# A minibinder against an MPN domain-containing protein

## The starting design

The starting design is a 64-residue minibinder aimed at an MPN domain-containing protein from Eubacteriales. All structures and binding changes described here come from computer prediction, and none was measured in the lab.

Target sequence: MKDIERFMVAFLDNGNNVIETRTMSEGSVGQAVVYPREVLKYAIACDCRAIILAHNHPGGSTNFSPEDRALTQRFVDIFHPLEIKVLDHIVVGGTRYSSMAENGEIPHQCNSKANYEVIALGEAAVEENQDSFQYTHSF

Starting binder sequence: MLTLREILAAMRRGEFSDLANVRRYIDPDGQTVYEFLVERGASEEEVIAFAIALALRRRRERAQ

Modelled complex:
């Protein structure tokens, strides 16, 4: 089977209970794209107050790629003015996963103007930031 | 005791509040939860949904 990346969003109510979880994108590594307007559309439709982003790395890495971090920043900037929190970004690699929030890496709002351009998914580079530690969890 | 289908449905809805019960149910032979899910035909989407549920549980535990 070919390596497939899936990007999913869990939409949460004000008590952080999951209203719904949806697959927003899937495709071969480097070919899966995320449409931020689609995520926004569902967030509005279900009246969520928070979201969790999640995807898998078919290569087994639980490190967040630069693309993963950029995607998270984009959604923070999109949802901040709507008072919808991006609580976490989860990456699944093999039998483990990492939480961006537990690693202290969920960014603050950075740009006042939302960017809705299509986002490519990516797997973490072989070399990562040597100054950081990353918590991972086994299933 | 929940069936596999009931566990997966609860995870998709985010209603699974007690991971210890999941582990006790689906690790009777020392298998990891991951191996159990894959053996029973869980999709990759269901595995990701389970990871979301685990992360939410850890968040609640840290908040208390």
């Amino acid at each position: 089977m070919k390596d497939i990346e899936r990007f999913m969003v869990a939409f949460l109510d004000n008590g952080n209970n999951v209203i719904e979880t949806r697959t927003m994108s899937e495709g071969s590594v480097g070919q899966a794209v995320v449409y931020p307007r689609e995520v926004l559309k569902y967030a509005i439709a279900c009246d969520c107050r928070a979201i969790i982003l999640a995807h898998n790395h078919p290569g087994g890495s639980t490190n967040f790629s630069p693309e993963d971090r950029a995607l998270t920043q984009r959604f923070v900037d999109i949802f901040h003015p709507l008072e919808i929190k991006v609580l976490d970004h989860i990456v699944v690699g093999g039998t483990r996963y990492s939480s961006m929030a537990e690693n202290g890496e969920i960014p603050h709002q950075c740009n006042s103007k939302a960017n809705y351009e299509v986002i490519a998914l990516g797997e973490a580079a072989v070399e990562e930031n040597q100054d950081s530690f990353q918590y991972t969890h086994s299933f | 005791m929940l069936t596999l289908r009931e566990i997966l449905a609860a995870m998709r809805r985010g209603e699974f509040s007690d991971l210890a019960n999941v582990r006790r149910y689906i690790d009777p032979d020392g298998q990891t939860v991951y191996e159990f899910l894959v053996e029973r035909g869980a999709s990759e989407e269901e595995v990701i949904a389970f990871a979301i549920a685990l992360a939410l549980r850890r968040r609640r535990e840290r908040a208390q």

The binder lays its second helix across several target strands. Along this helix, I48, I52, A55 and L56 meet a largely hydrophobic surface that includes the target's M8, A10, L12, I52 and I90. Near one end, binder E44 forms a salt bridge with target R6, and near the other, binder R58 pairs with target E102. Binder V33 and Y34, on the second strand, join several helix residues around F139, the last residue of the target sequence.

Each trial mutates the working design, the best one so far, and is compared with it.

## The first turns of helix 2

Trial 1 makes I48Y, replacing an isoleucine that rests against target M8 and N56. Predicted affinity is far lower, and the mutation is dropped. The model cannot place the binder reliably, so there are no new contacts to read. A plausible explanation is that the long, rigid tyrosine does not fit a space suited to isoleucine.

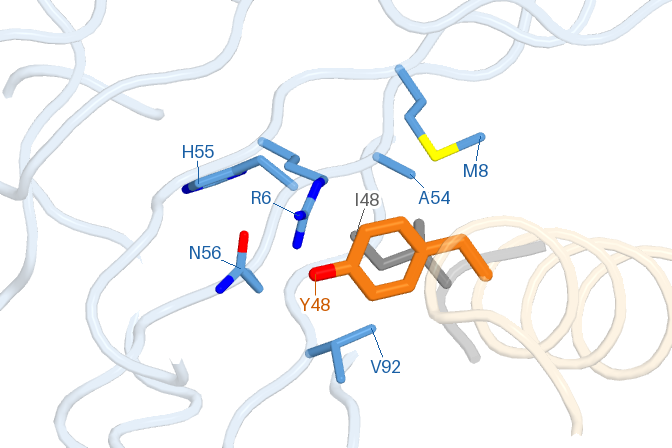
Close-up of I48Y near target M8, N56 and V92, with the old side chain in gray, the new one in orange and target residues in blue. Only one of the repeated predictions is pictured each time, with dashes for its possible hydrogen bonds; the description keeps to bonds found in a majority of the models.

Trial 2, E45D, shortens a glutamate that lies against target R6 and M8, hydrogen bonds to T23 and sits near the like-charged E26. The change is predicted to be harmless, but brings no gain and is not kept. Aspartate forms a salt bridge with R6 and holds on to M8 and T23. It is still close to E26, so the shorter acid probably meets much the same balance of attraction and repulsion.

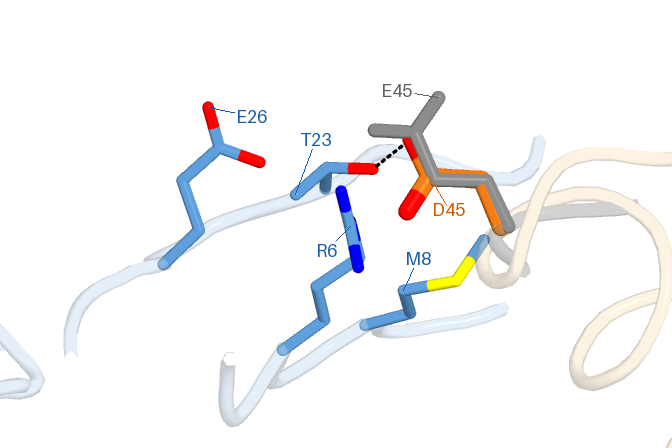
Close-up of E45D with target R6, M8, T23 and E26.

## The rim and the contact with F139

Trial 3 is R12K, in helix 1, where the arginine only grazes target V18. Predicted affinity stays level, and the working design keeps R12. Lysine makes no lasting contact with the target. Exchanging one positive side chain for another probably matters little this far out.

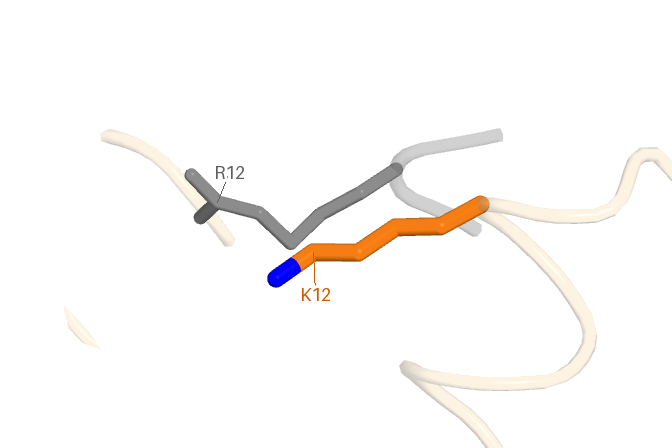
Close-up of R12K, with no target residue near enough to be drawn.

Trial 4 combines R57V+R60E, late in helix 2. R57 has no regular partner on the target, while R60 hydrogen bonds to target N17 and the backbone of N16. The pair comes out even in the prediction and is set aside. Neither new residue engages the target, which suggests that the lost bonds are worth little, perhaps because water can replace them at an exposed edge.

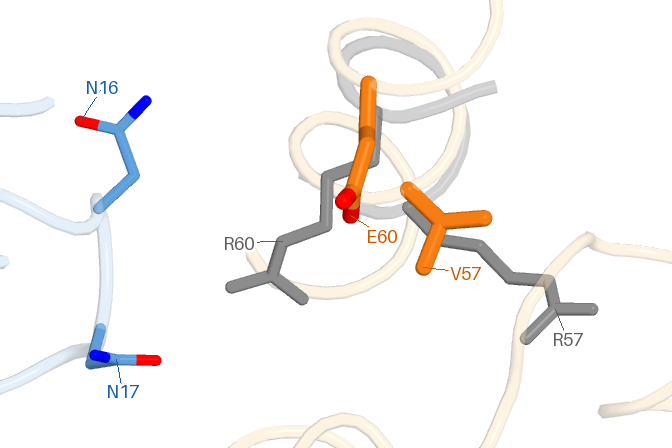
Close-up of R57V+R60E with target N16 and N17.

In trial 5, Y34W+A51Q enlarges two residues. Y34, on strand 2, touches target G94, T95 and F139, and A51, in the middle of helix 2, touches Y97 and F139. This variant is predicted to bind much worse and is discarded. No dependable binding arrangement emerges. Glutamine may force a polar group into a tight space, or tryptophan may be too bulky, and the trial cannot separate the two.

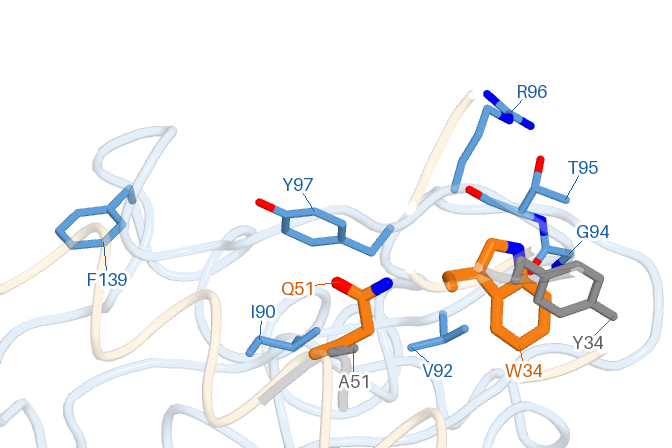
Close-up of Y34W+A51Q with target G94, T95, Y97 and F139.

Trial 6 makes R59K+R62K at the end of helix 2, where the arginines lean on target L87 and E102, respectively. The prediction shows no real difference, so both arginines stay. K59 forms a salt bridge with target D88, and K62 forms one with E102. Such exposed charge pairs may only make up for the arginine packing they replace.

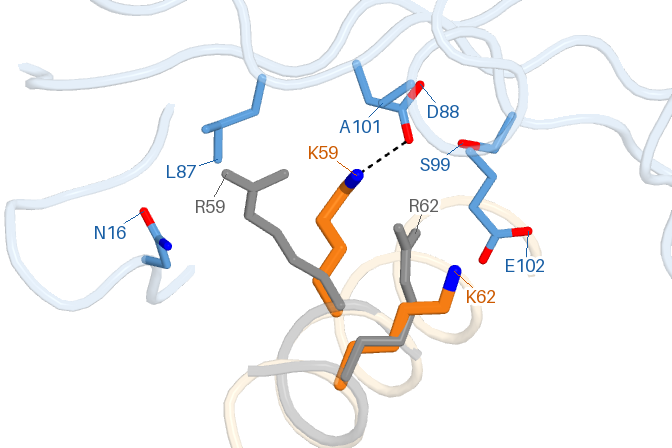
Close-up of R59K+R62K with target L87, D88 and E102.

Trial 7 pairs R13Q+V33N. R13, in helix 1, stays clear of the target, and V33 rests on target F139. The mutations are predicted to be harmless, though not helpful, and are not adopted. Neither new side chain holds a contact, and binder Y34 loses touch with target G94. The valine's contact with F139 therefore seems dispensable.

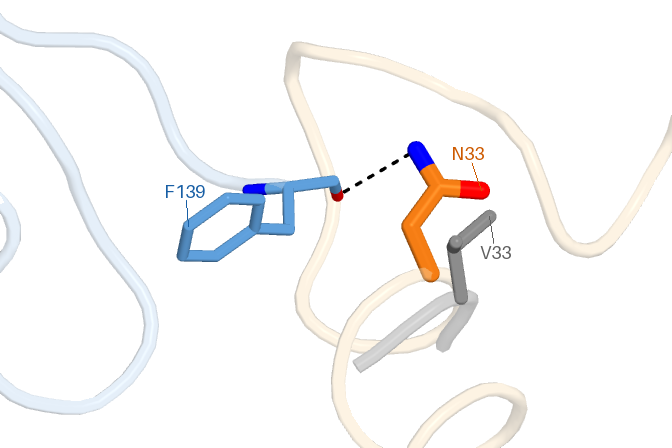
Close-up of V33N with target F139.

## Along helix 2 and its flanks

Trial 8 introduces V38F+V47M. V38 is a loop residue with no stable target contact, and V47, in helix 2, lies against target F139. The variant comes out ahead in the prediction and becomes the working design. M47 reaches target V92 and T95, while F38 has no steady partner.

The whole binder also shifts. Its L4 and L8 meet target V18 and its Y25 hydrogen bonds to R96, while its V33 leaves F139 and its Y34 leaves G94 and T95. The longer, flexible methionine may favor this new seating, but F38 could contribute by altering the binder's own packing, so the credit belongs to the pair.

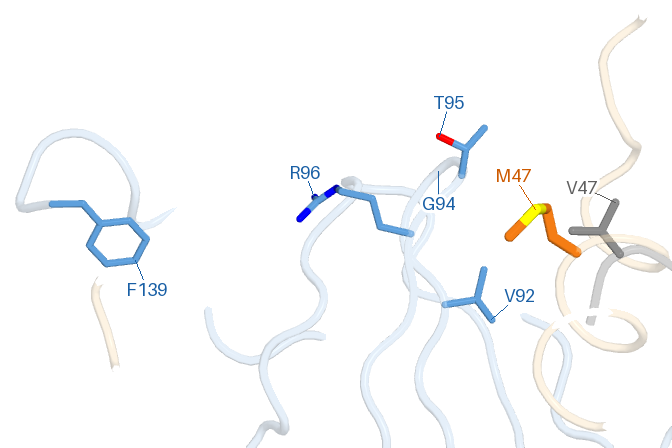
Close-up of V47M with target V92, T95 and F139.

Trial 9 tests E45I+R59Y. In the working design, E45 forms a salt bridge with target R6, though it remains near E26, and R59 rests on target L87 and hydrogen bonds to its backbone. Predicted affinity is lower, and neither mutation is kept. I45 still touches R6 but cannot pair with its charge. Y59 packs against L87 and D88, trading the backbone bond for one to D88. The earlier swaps at these positions preserved charge and were tolerated, so losing a charge at one or both may be the cost here.

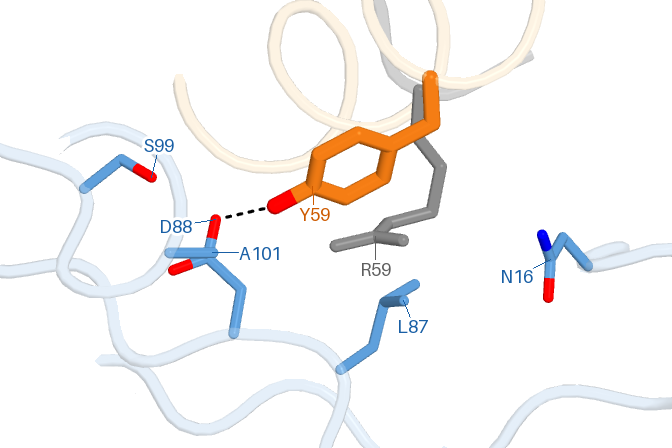
Close-up of R59Y with target L87 and D88.

Trial 10, L4F+R58F, places aromatic rings on both helices. L4 touches target V18, and R58 lies against target E102 in a salt bridge. The combination is predicted to be harmful and is rejected. F4 makes no steady contact, F58 only brushes target Y97, and binder L8 also slips off V18. Each ring gives up an interaction with little in return, so either could explain the decline.

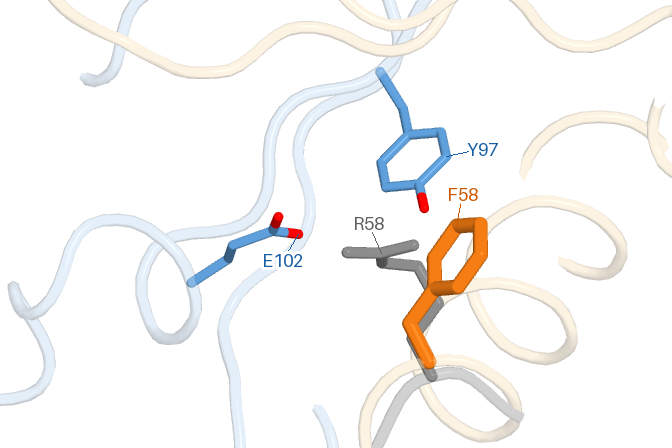
Close-up of R58F with target Y97 and E102.

Trial 11 makes I52M+A55V on the hydrophobic face of helix 2. Binder I52 now touches target A54, and binder A55 touches target I90. This design is predicted to bind better, and both mutations are carried forward. M52 spreads across the target's M8, V9, A10, I52, A54 and I90, while V55 stays on I90. An unbranched methionine can bend to follow the sheet, and valine adds a little nonpolar bulk. Fuller packing is the likely reason, although neither mutation is tested alone.

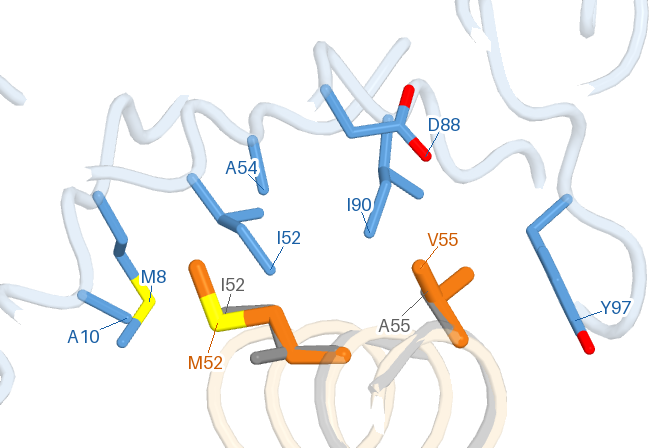
Close-up of I52M+A55V with target M8, A10, I52, A54 and I90.

Trial 12 is A49L, at a helix 2 alanine that makes no steady contact with the target. The mutation is predicted to be helpful and joins the working design. Leucine reaches target M8, beside binder I48 and M52, and probably extends the hydrophobic seal over that methionine. Other contacts move as well: binder R5 gains a bond to the backbone of target V18, and binder Q31 meets F64, while binder E45 loses its bond to T23.

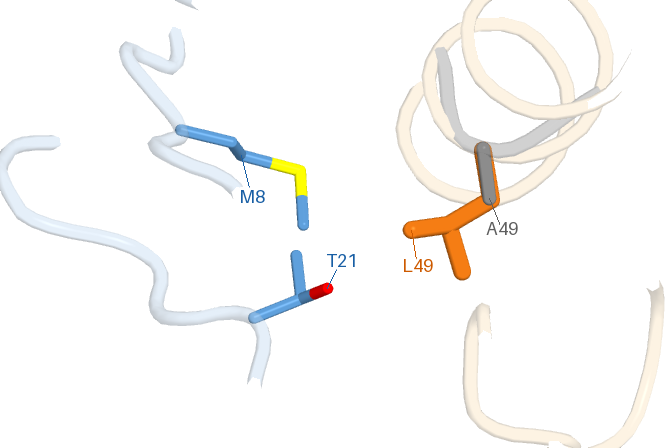
Close-up of A49L with target M8 and T21.

## The binder's strands

Trial 13 shortens a strand 2 residue with Q31N. The glutamine hydrogen bonds to the backbone of target T62 and lies against F64. Predicted affinity is about the same, and Q31 stays. Asparagine only skims target N63, S98, N103 and E105, but neighboring binder T32 gains a backbone hydrogen bond to S98. This edge seems able to exchange one modest contact for another.

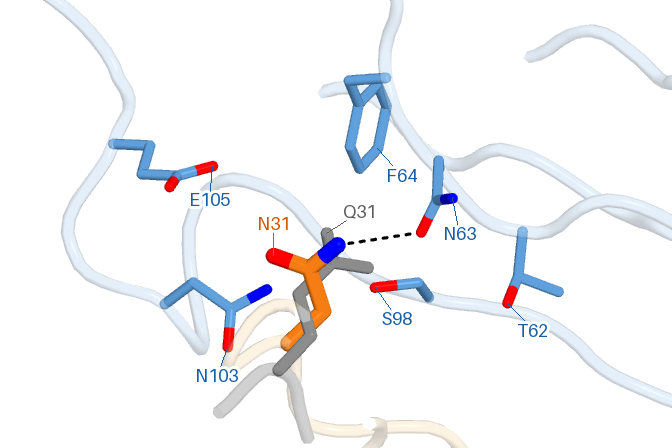
Close-up of Q31N with target T62, N63, F64, S98, N103 and E105.

Trial 14 makes Q31N+F36L. Q31 again starts on target T62 and F64, while F36 pairs backbone to backbone with target T95 and sets its ring against Y97. The variant falls behind in the prediction and is dropped. N31 moves onto target N103, and L36 keeps the backbone bond but loses Y97. Since Q31N alone is neutral, F36L is the likely cause, probably because leucine cannot reproduce the aromatic packing.

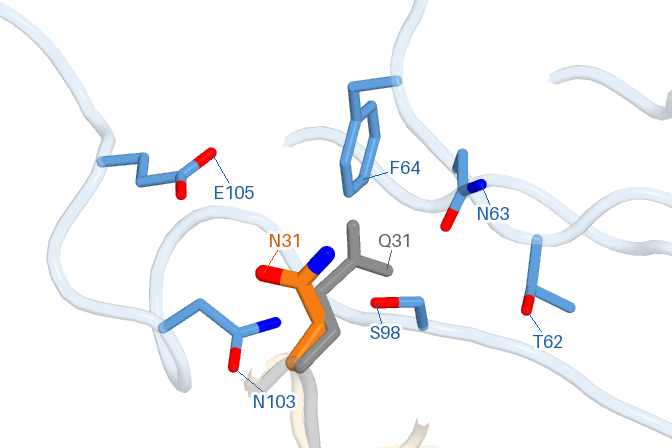
Close-up of Q31N with target T62, F64 and N103.

Trial 15 tries Y25F+D29N. Y25, on strand 1, hydrogen bonds to target R96, and D29, in a loop, is in faint contact with target N63. Binding is predicted to be essentially unchanged, and the working design stands. F25 packs against R96, N29 remains marginal, and binder E35 gains a salt bridge with R96. Those contacts may compensate for the missing hydroxyl.

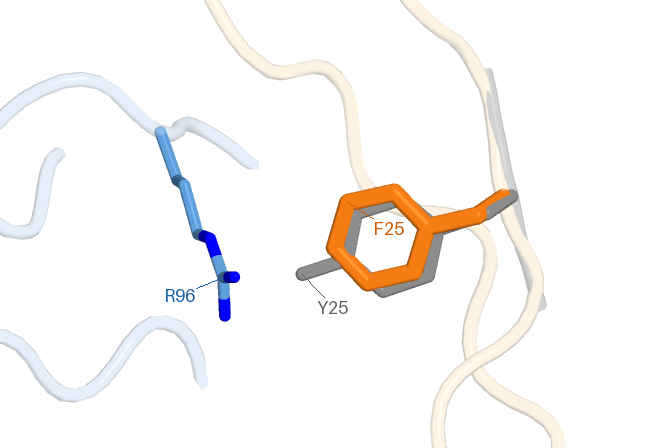
Close-up of Y25F with target R96.

Trial 16 combines D29N+Q31N, changing the aspartate that grazes target N63 and the glutamine that meets T62 and F64. The prediction is a tie, and neither is adopted. N29 hydrogen bonds to N63, N31 lies against target N103, and binder T32 picks up S98 and E102. Polar contacts along this rim again appear interchangeable.

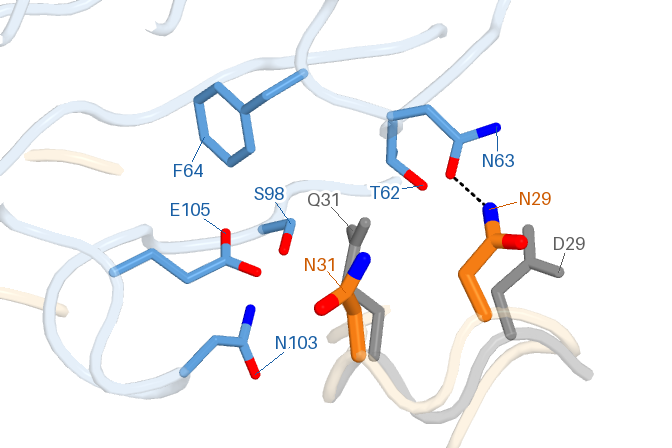
Close-up of D29N+Q31N with target T62, N63, F64 and N103.

## Helix 2 against target T95 and Y97

Trial 17 makes M47I+A51F, where the methionine rests on target T95 and the alanine on Y97. Predicted affinity is much lower, and the pair is rejected. I47 hardly reaches target V92 and G94, while F51 presses against V92, T95, R96 and Y97. Along the helix, binder E44 loses its bond to target N56, binder I48 leaves H55, and binder M52 leaves I90. The ring may wedge the helix away from the sheet, which would fit the result of trial 5. Both trials include a second mutation, however, and losing the reach of M47 could also matter.

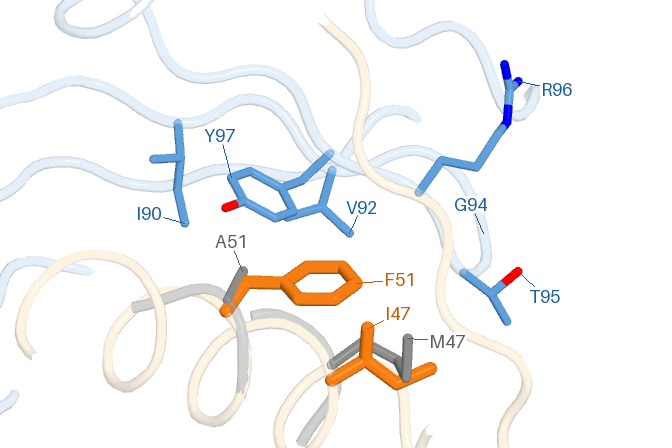
Close-up of M47I+A51F with target V92, G94, T95, R96 and Y97.

## What the target favors

The best design is the one from trial 12, carrying V38F+V47M+A49L+I52M+A55V. It is predicted to bind far better than the starting design, and its interface is modelled with confidence.

Final binder sequence: MLTLREILAAMRRGEFSDLANVRRYIDPDGQTVYEFLFERGASEEEMILFAMALVLRRRRERAQ

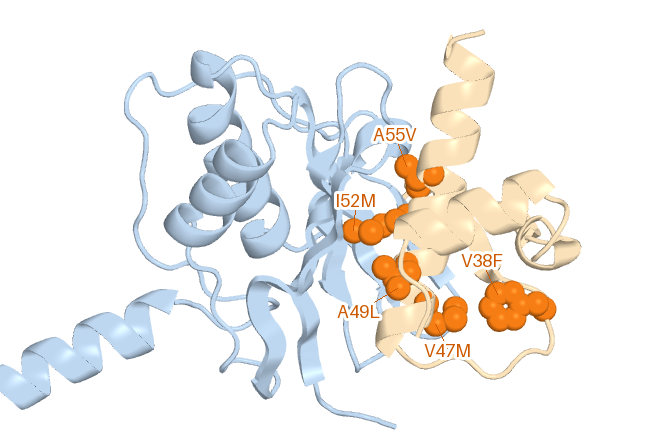
The whole final complex, with the target in pale blue, the binder in pale orange and the side chains that differ from the start as orange spheres.

The predictions favor a closely fitted aliphatic face on helix 2. Binder I48, L49 and M52 cover target M8, and M52 continues across the sheet to I90, where binder V55 also sits. Binder L56 covers the target's L12 and I52, and binder M47 reaches T95. Flexible methionines at 47 and 52 appear well suited, though each arrives with a partner mutation, and leucine at 49 is the one gain shown in isolation.

Beside the helix, the predictions favor strand 2 pairing with the target's backbone, through binder Y34 to Y97 and binder F36 to T95, with an aromatic side chain at 36 against Y97. They also support keeping acids at binder 44 and 45 near target R6, arginine at 58 for E102, a basic residue at 59 and leucine at 4 for V18. Position 44 is untested, and the evidence for the others rests largely on paired mutations.

The main things to avoid are tyrosine at binder 48 and, probably, a large side chain in place of A51. Replacing the charges that flank the hydrophobic face with nonpolar or aromatic groups also looks unfavorable. Binder positions 12, 13, 25, 29, 31, 57, 60 and 62 tolerate the substitutions tried, but reshuffling their polar contacts brings no predicted gain.